# Designing a minibinder against a bacterial DUF1905 protein

The target was a bacterial DUF1905 domain-containing protein.

Target sequence: MWFFVDIAGEAADQIADYAFMRRLEFGRARGFGSVKVMARVGESRWSTSVFPNGDGQWMLPVKAAIRRAEAIADGDLVRGELALI

Starting binder sequence: NELEEKAVAKTIEKVKEKASKLLEKLKARGFNMFDDLVEREVKKFEAFLRKMLREYGEGPEDVAEDAKELGDSFMDQLEDRIEKLVERIENQ

This is the structural model for those sequences.
């Protein structure tokens, strides 16, 4: 199955507010409404995008190699940081 | 718009090409049982990407970039899932 880390709660609200302010400044969303981020989970750091998933939630794709390196399984709570760029 | 649809279609075509090559490599290794799984997963990806275009699509260059990123993620996970299944088959 295709795996994403779901982003909800305060982190999702901050992403949504950022996307809203960018839309106001530039007059348009971009692509599928994605927001570019620098992600950090454990020792892994990578540039990627988060995508809207409806109901105020966002999706973070995580490559298989990173999932293995950081022991991320489907349904896990994942601790990490996102820097909005 | 039409340019955004073309960008999504191009990503889907590229994913289908990569999936076909994956199946060829699996068949060369003696694994002929993955055609239906791969076909179903590619159809799910296509439906997902077209839903994202319909609900969120804006800007053909940005749509192309986002579609490519999602296509790469899909193929990465499909290949990982299949290799795990192959390992289970080989360890029986």
């Amino acid at each position: 199955m295709w795996f994403f880390v779901d982003i909800a709660g305060e982190a999702a609200d901050q992403i949504a507010d950022y996307a809203f302010m960018r839309r106001l400044e530039f007059g348009r969303a971009r692509g599928f409404g994605s927001v570019k981020v620098m992600a950090r989970v454990g020792e892994s750091r990578w540039s990627t995008s988060v995508f809207p998933n409806g109901d105020g939630q966002w999706m973070l794709p995580v490559k298989a190699a990173i999932r293995r390196a950081e022991a991320i399984a489907d349904g896990d709570l994942v601790r990490g940081e996102l820097a909005l760029i | 718009n039409e340019l955004e649809e073309k960008a999504v279609a191009k990503t889907i075509e590229k994913v289908k090409e990569k999936a076909s090559k994956l199946l060829e490599k699996l068949k060369a290794r003696g694994f002929n049982m993955f055609d239906d799984l791969v076909e179903r997963e590619v159809k799910k990806f296509e439906a997902f990407l077209r839903k994202m275009l319909r609900e969120y699509g804006e800007g053909p260059e940005d749509v192309a970039e986002d579609a490519k990123e999602l296509g790469d993620s899909f193929m990465d996970q499909l290949e990982d899932r299949i290799e795990k299944l192959v390992e289970r088959i080989e360890n029986q």

Every structure and binding outcome here is a computational prediction, not an experimental measurement.

## The second and third helices

Once the first mutant, Phe48Asp with Glu69Gln, was considered, binding was expected to decrease relative to the parent sequence, our best binder so far. In the binder's second helix, Phe48 had rested against the target's Trp2 and Met59, whereas aspartate reached only Trp2. In the third helix, Gln69 kept hydrogen bonds to target Thr48 and Ser49 but lost the one to the Ser49 backbone. Either that loss or a charge beside nonpolar groups could have been costly.

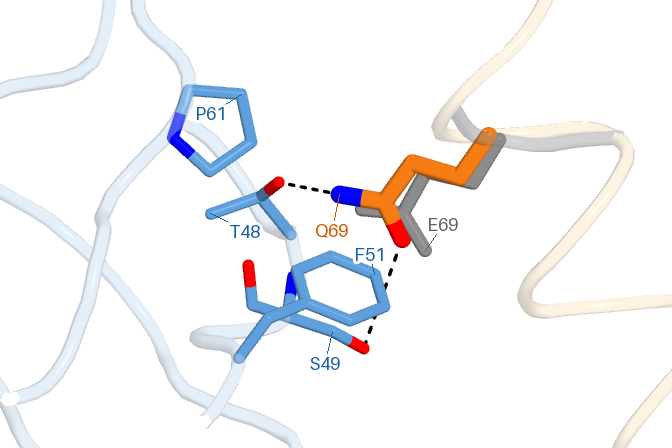
Glu69Gln near Thr48, Ser49 and Phe51, with the old side chain gray, the new one orange and target residues blue. Only one of the repeated predictions is pictured each time, with dashes for its possible hydrogen bonds; the text counts only contacts that most of the models share.

For Thr11Ile with Met52Lys, the predicted strength of binding persisted. Position 11, in the first helix, made no steady target contact either way. Lys52 lay against the target's Phe32, as methionine had, and added a hydrogen bond to the backbone of target Pro52, while the binder's Leu53 lost touch with Phe32. Lysine's long carbon chain apparently stood in for methionine, but we kept the parent sequence.

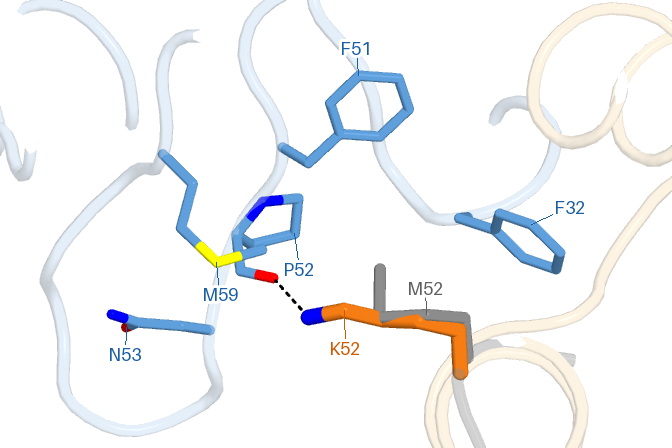
Met52Lys beside the target's Phe32, Phe51 and Pro52.

## The first helix

The modelled interface for Lys10Gln with Ser20Ala was likely as good as that of the parent sequence. Neither position held a steady contact with the target before or after, which probably explains the indifference.

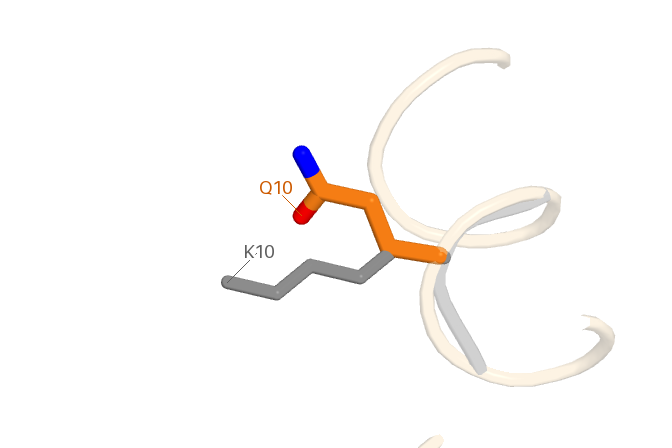
Lys10Gln, with no target residue close enough to be drawn.

## Around the target's Phe32 and Trp2

For Val63Phe with Leu70Lys, predicted binding was far lower, and the mutant could not be placed reliably. In the binder's third helix, Val63 had fitted against target Gly31 and Phe32, and Leu70 among target Trp2, Phe4, Phe32 and Phe51. A bulky ring may have crowded the first site, and a charge would be expected to sit poorly among the aromatic rings of the second.

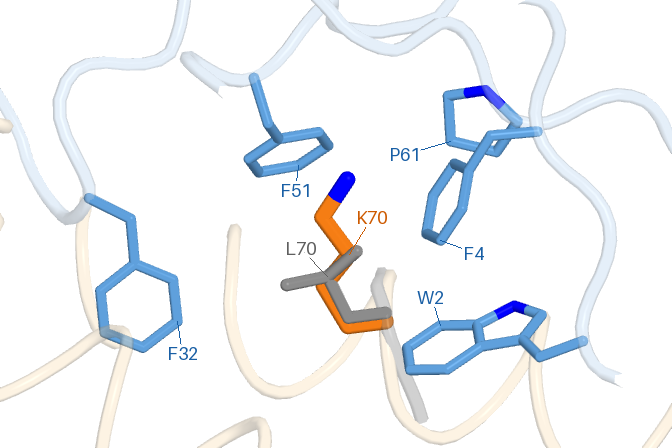
Leu70Lys laid onto the earlier design's pose, among target Trp2, Phe4, Phe32 and Phe51.

With Leu49Tyr and Phe74Met, binding was expected to decrease. Tyr49 still touched the target's Phe32, and Met74 reached target Phe4 as well as the original partner, Trp2. However, the binder's Leu53 and Gln77 lost contact with target Phe32 and Arg67, respectively. Perhaps flexible methionine supported Trp2 less well than a ring, though the tyrosine could equally have been responsible.

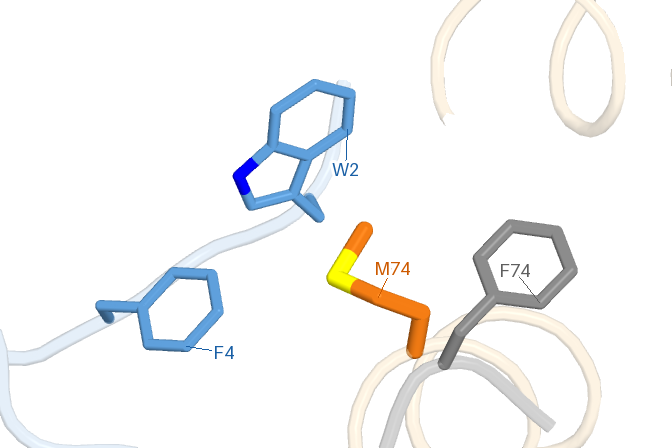
Phe74Met beside the target's Trp2 and Phe4.

For Phe48Trp with Asp66Ile, the predicted strength of binding shrank sharply, leaving no trustworthy pose. Asp66, in the third helix, had formed a salt bridge with target Arg30 and hydrogen bonds to Ser34 and the Phe32 backbone. Isoleucine's side chain can supply none of these. Tryptophan may also have been too large for the space beside target Trp2 and Met59.

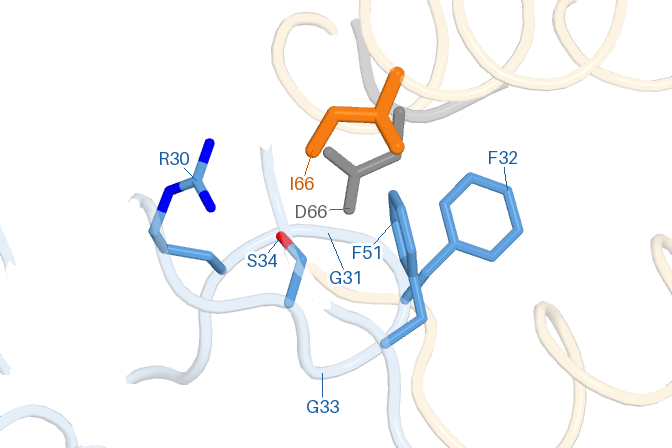
Asp66Ile beside the target's Arg30, Phe32 and Ser34.

The modelled interface for Met52Lys with Ser73Phe was likely better than that of the parent sequence. Lys52 again bonded to the backbone of target Pro52. Ser73, in the third helix, had touched and hydrogen-bonded to only Trp2 on the target. Phenylalanine gave up that bond but spread across Trp2, Phe3, Phe4, Pro61, Val62 and Lys63. Because Lys52 had appeared earlier without a gain, the ring filling this largely nonpolar patch seemed the likelier cause. We carried both substitutions forward as the new parent sequence.

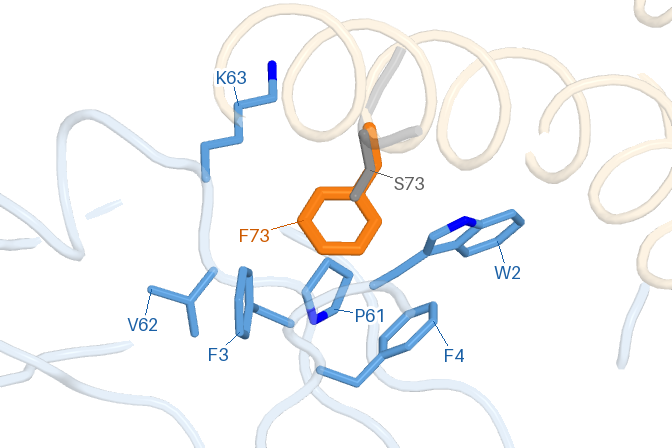
Ser73Phe among the target's Trp2, Phe3, Phe4, Pro61, Val62 and Lys63.

For Phe48Val with Asp66Tyr, computed binding was much lower, with no dependable placement on the target. Valine offered less surface than Phe48, which had been touching target Trp2, Phe4 and Met59. Tyrosine put a large ring where aspartate had bonded to target Ser34 and the Phe32 backbone. Positions 48 and 66 had again changed together, so their effects could not be separated.

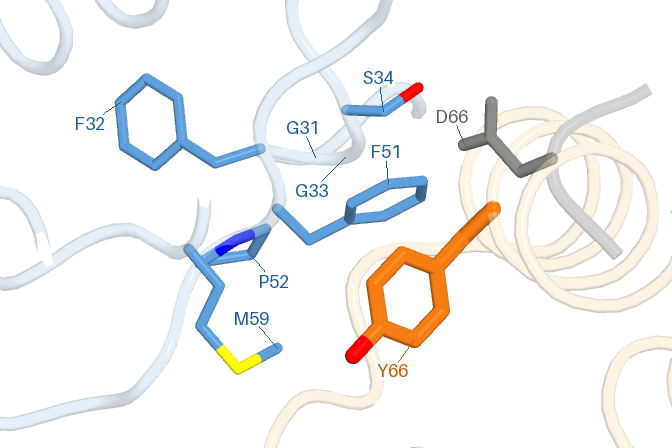
Asp66Tyr near the target's Phe32, Ser34 and Phe51.

## Along the third helix and toward the chain ends

Once Glu65Gln with Phe74Tyr was considered, binding was expected to fall below that of the parent sequence. Glu65 had formed a salt bridge with target Lys36, while neutral glutamine merely grazed Lys36 and Arg30. Tyr74 still lay against target Trp2. The pairing left the cause open, though tyrosine's added hydroxyl may have sat poorly in nonpolar surroundings.

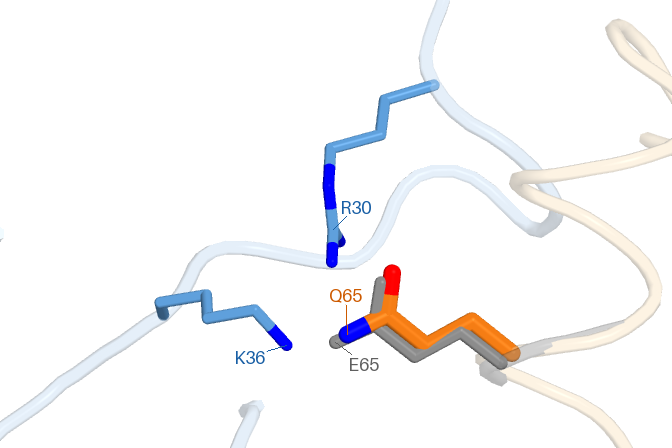
Glu65Gln near the target's Arg30 and Lys36.

For Glu2Lys with Leu85Glu, the predicted strength of binding grew. These positions lay near opposite ends of the binder, and neither touched the target steadily before or after, so the contacts did not explain the gain. An effect on the binder's own helices or overall charge was conceivable. Both substitutions joined the parent sequence.

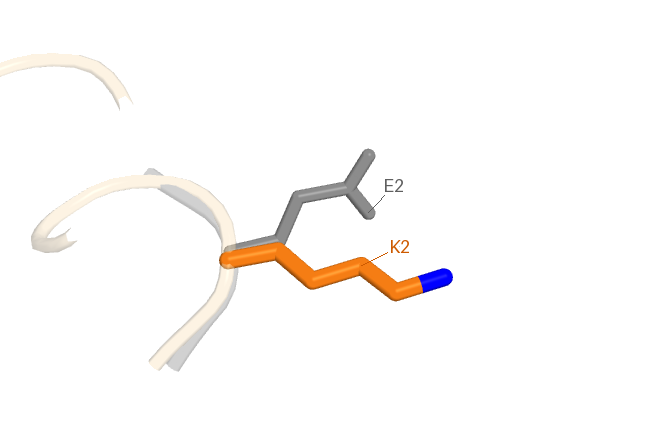
Glu2Lys, with no target residue near enough to be shown.

## The target's Arg30 to Ser34 loop and its neighbors

The modelled interface for Asp66Tyr with Phe73Leu was likely far worse than that of the parent sequence. Tyr66 touched several target residues and hydrogen-bonded to Arg30, but the salt bridge and the bonds to Ser34 and the Phe32 backbone were gone. The binder's Glu58 and Val63 also lost their contacts with target Gly31, suggesting that the ring had disturbed the fit against this loop. Meanwhile, Leu73 retained only target Pro61 and Lys63 from phenylalanine's patch.

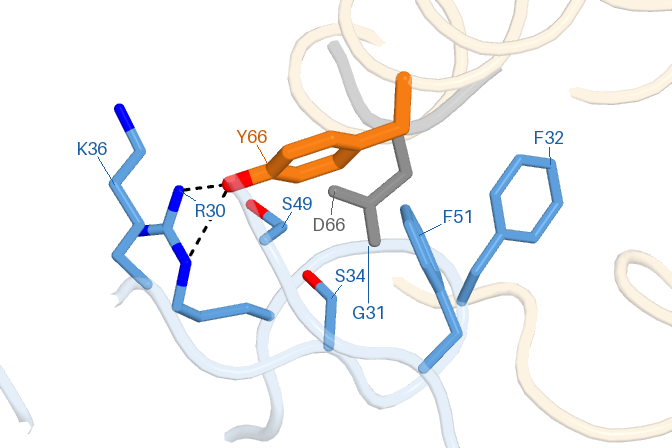
Asp66Tyr beside the target's Arg30, Gly31, Phe32 and Ser34.

For Lys52Trp with Glu58Phe, predicted binding was lower. Trp52 covered target Phe32, Phe51, Pro52 and Met59, but gave up lysine's hydrogen bond to the Pro52 backbone. In the loop between the binder's second and third helices, Phe58 kept the backbone bond to target Gly31 but lost glutamate's contact with Arg28. The extra nonpolar surface apparently did not make up for what was lost.

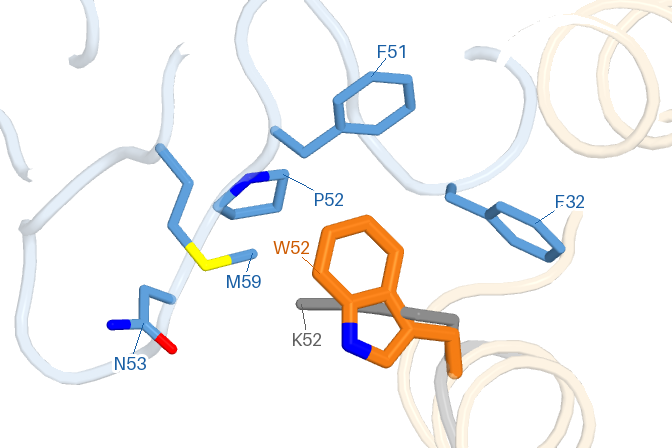
Lys52Trp near the target's Phe32, Phe51, Pro52 and Met59.

## Positions 65, 66 and 80 and the target's basic residues

With Glu65Gln and Asp80Phe, binding was expected to stay level with the parent sequence. Gln65 made no steady target contact. Late in the third helix, Asp80 had touched target Ala64 and formed salt bridges with Arg67 and Arg68, and phenylalanine lay against all three instead. Aromatic rings can stack with arginine, which may have compensated. Tolerance of Gln65 here also pointed toward Tyr74 as the likelier problem in the earlier pairing. We adopted neither substitution.

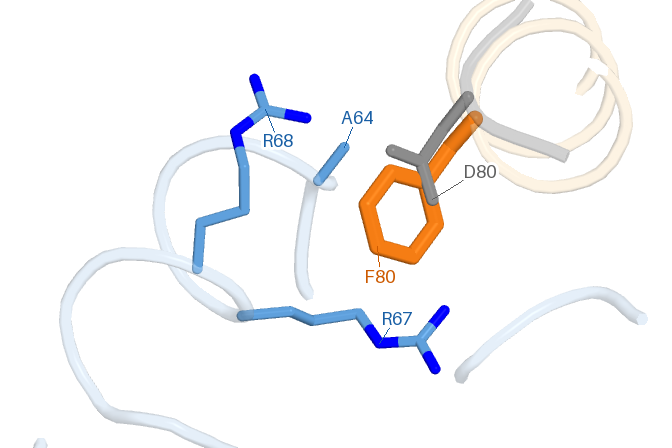
Asp80Phe beside the target's Ala64, Arg67 and Arg68.

For Glu65Asn with Asp80Trp, the computed strength of binding again persisted. Asn65 lost the link to target Lys36, and Trp80 rested on Ala64 and Arg67 without reaching Arg68. The binder's Gln77 exchanged a hydrogen bond to the backbone of target Phe3 for one to that of Val62. The salt bridges at both positions seemed replaceable, though the parent sequence stayed as it was.

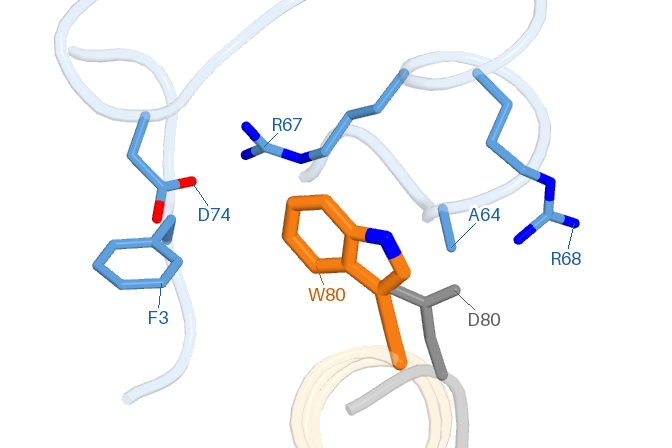
Asp80Trp near the target's Ala64, Arg67 and Arg68.

The modelled interface for Asp66Asn with Asp80Asn was likely worse than that of the parent sequence. Asn66 kept the hydrogen bond to target Ser34 but lost the Arg30 salt bridge and the bond to the Phe32 backbone. Asn80 replaced its salt bridges with a hydrogen bond to target Arg68. Since position 80 had tolerated uncharged residues, I would suspect the loss of charge at 66, although asparagine at 80 was never tested alone.

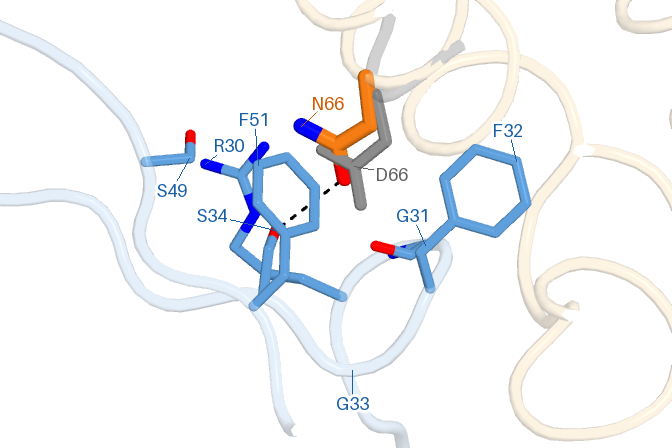
Asp66Asn beside the target's Arg30, Phe32 and Ser34.

For Asp66Phe with Gln77Val, predicted binding was far lower, and no reliable pose emerged. Phenylalanine removed the carboxylate that had engaged the target's loop. Gln77 had touched target Trp2 and hydrogen-bonded to Arg67 and the Phe3 backbone. Valine's side chain cannot make such bonds and is less suited to a helix, so both substitutions may have contributed.

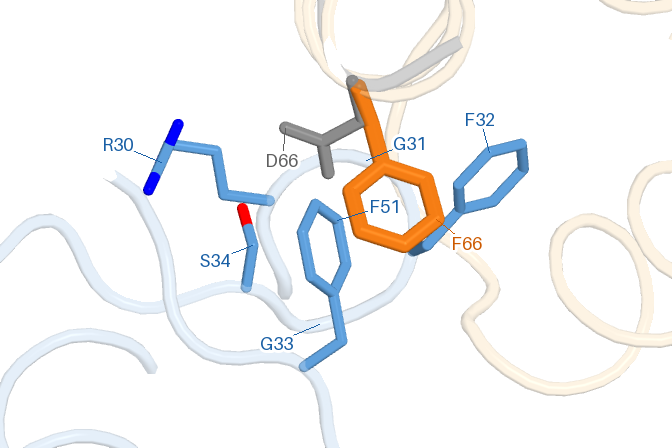
Asp66Phe laid onto the earlier design's pose, near target Arg30, Phe32 and Ser34.

## The patch around the target's Pro61

Once Glu61Lys with Phe73Asn was considered, binding was expected to stay level with the parent sequence. Binder position 61 had no steady target contact either way. Asn73 gave up most of phenylalanine's packing, but touched target Pro61 and hydrogen-bonded to Trp2. The binder's Leu70 gained contact with target Trp2, and Gln77 with Phe3 and the Val62 backbone. These adjustments may have offset the loss, so a ring at 73 did not appear essential. We retained the parent sequence.

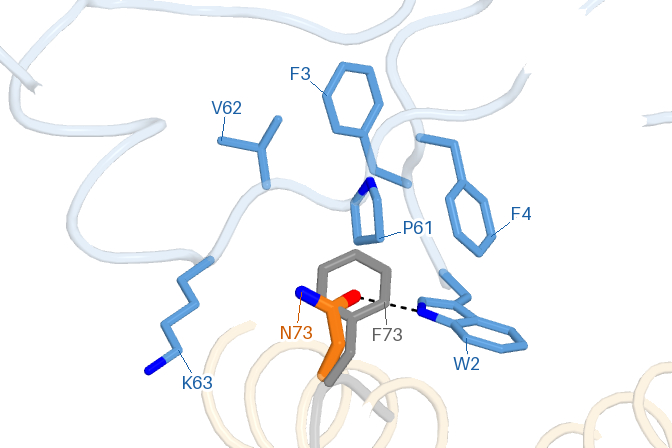
Phe73Asn near the target's Trp2, Phe4 and Pro61.

## What this target wants

The best design carried Glu2Lys, Met52Lys, Ser73Phe and Leu85Glu. It had a confidently modelled interface and was predicted to bind far better than the starting binder.

Final binder sequence: NKLEEKAVAKTIEKVKEKASKLLEKLKARGFNMFDDLVEREVKKFEAFLRKKLREYGEGPEDVAEDAKELGDFFMDQLEDRIEKEVERIENQ

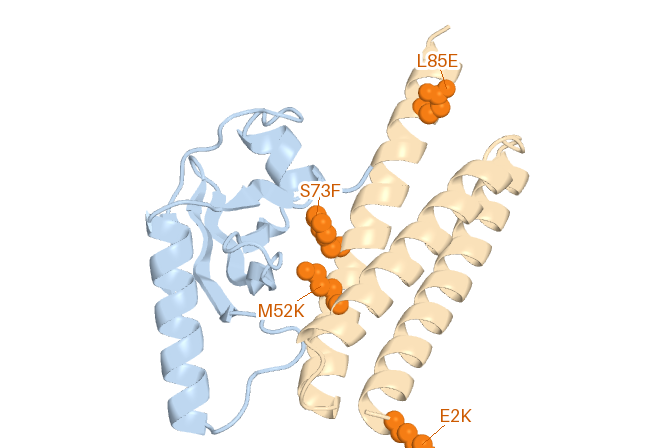
The final complex, with the target pale blue, the binder pale orange and the side chains that differ from the start as orange spheres.

The predictions favored a nonpolar core meeting the target's aromatic residues. The binder's Leu49, Val63 and Leu70 gathered around target Phe32, while Phe48 and Phe74 met Trp2. Every mutant that altered one of these was predicted to bind less well, although substitutions always came in pairs, leaving individual blame uncertain.

The most consistent preference was for aspartate at binder position 66, where a short, charged side chain engaged target Arg30, Ser34 and the Phe32 backbone. Mutants with large nonpolar or aromatic residues there fared far worse, and even the one with asparagine fell behind. The predictions also favored keeping the polar contacts of the binder's Glu58, Glu69 and Gln77, on thinner evidence.

Elsewhere there was latitude. Position 73 suited phenylalanine against the target's Trp2 and Pro61 patch, yet also accommodated asparagine. Position 52 accepted methionine or lysine, 65 tolerated neutral amides, and 80 took aspartate or an aromatic ring. Lys2 and Glu85 helped as a pair for reasons the contacts did not reveal. Above all, the predictions argued against putting charge into the nonpolar core or trading Asp66 for bulk.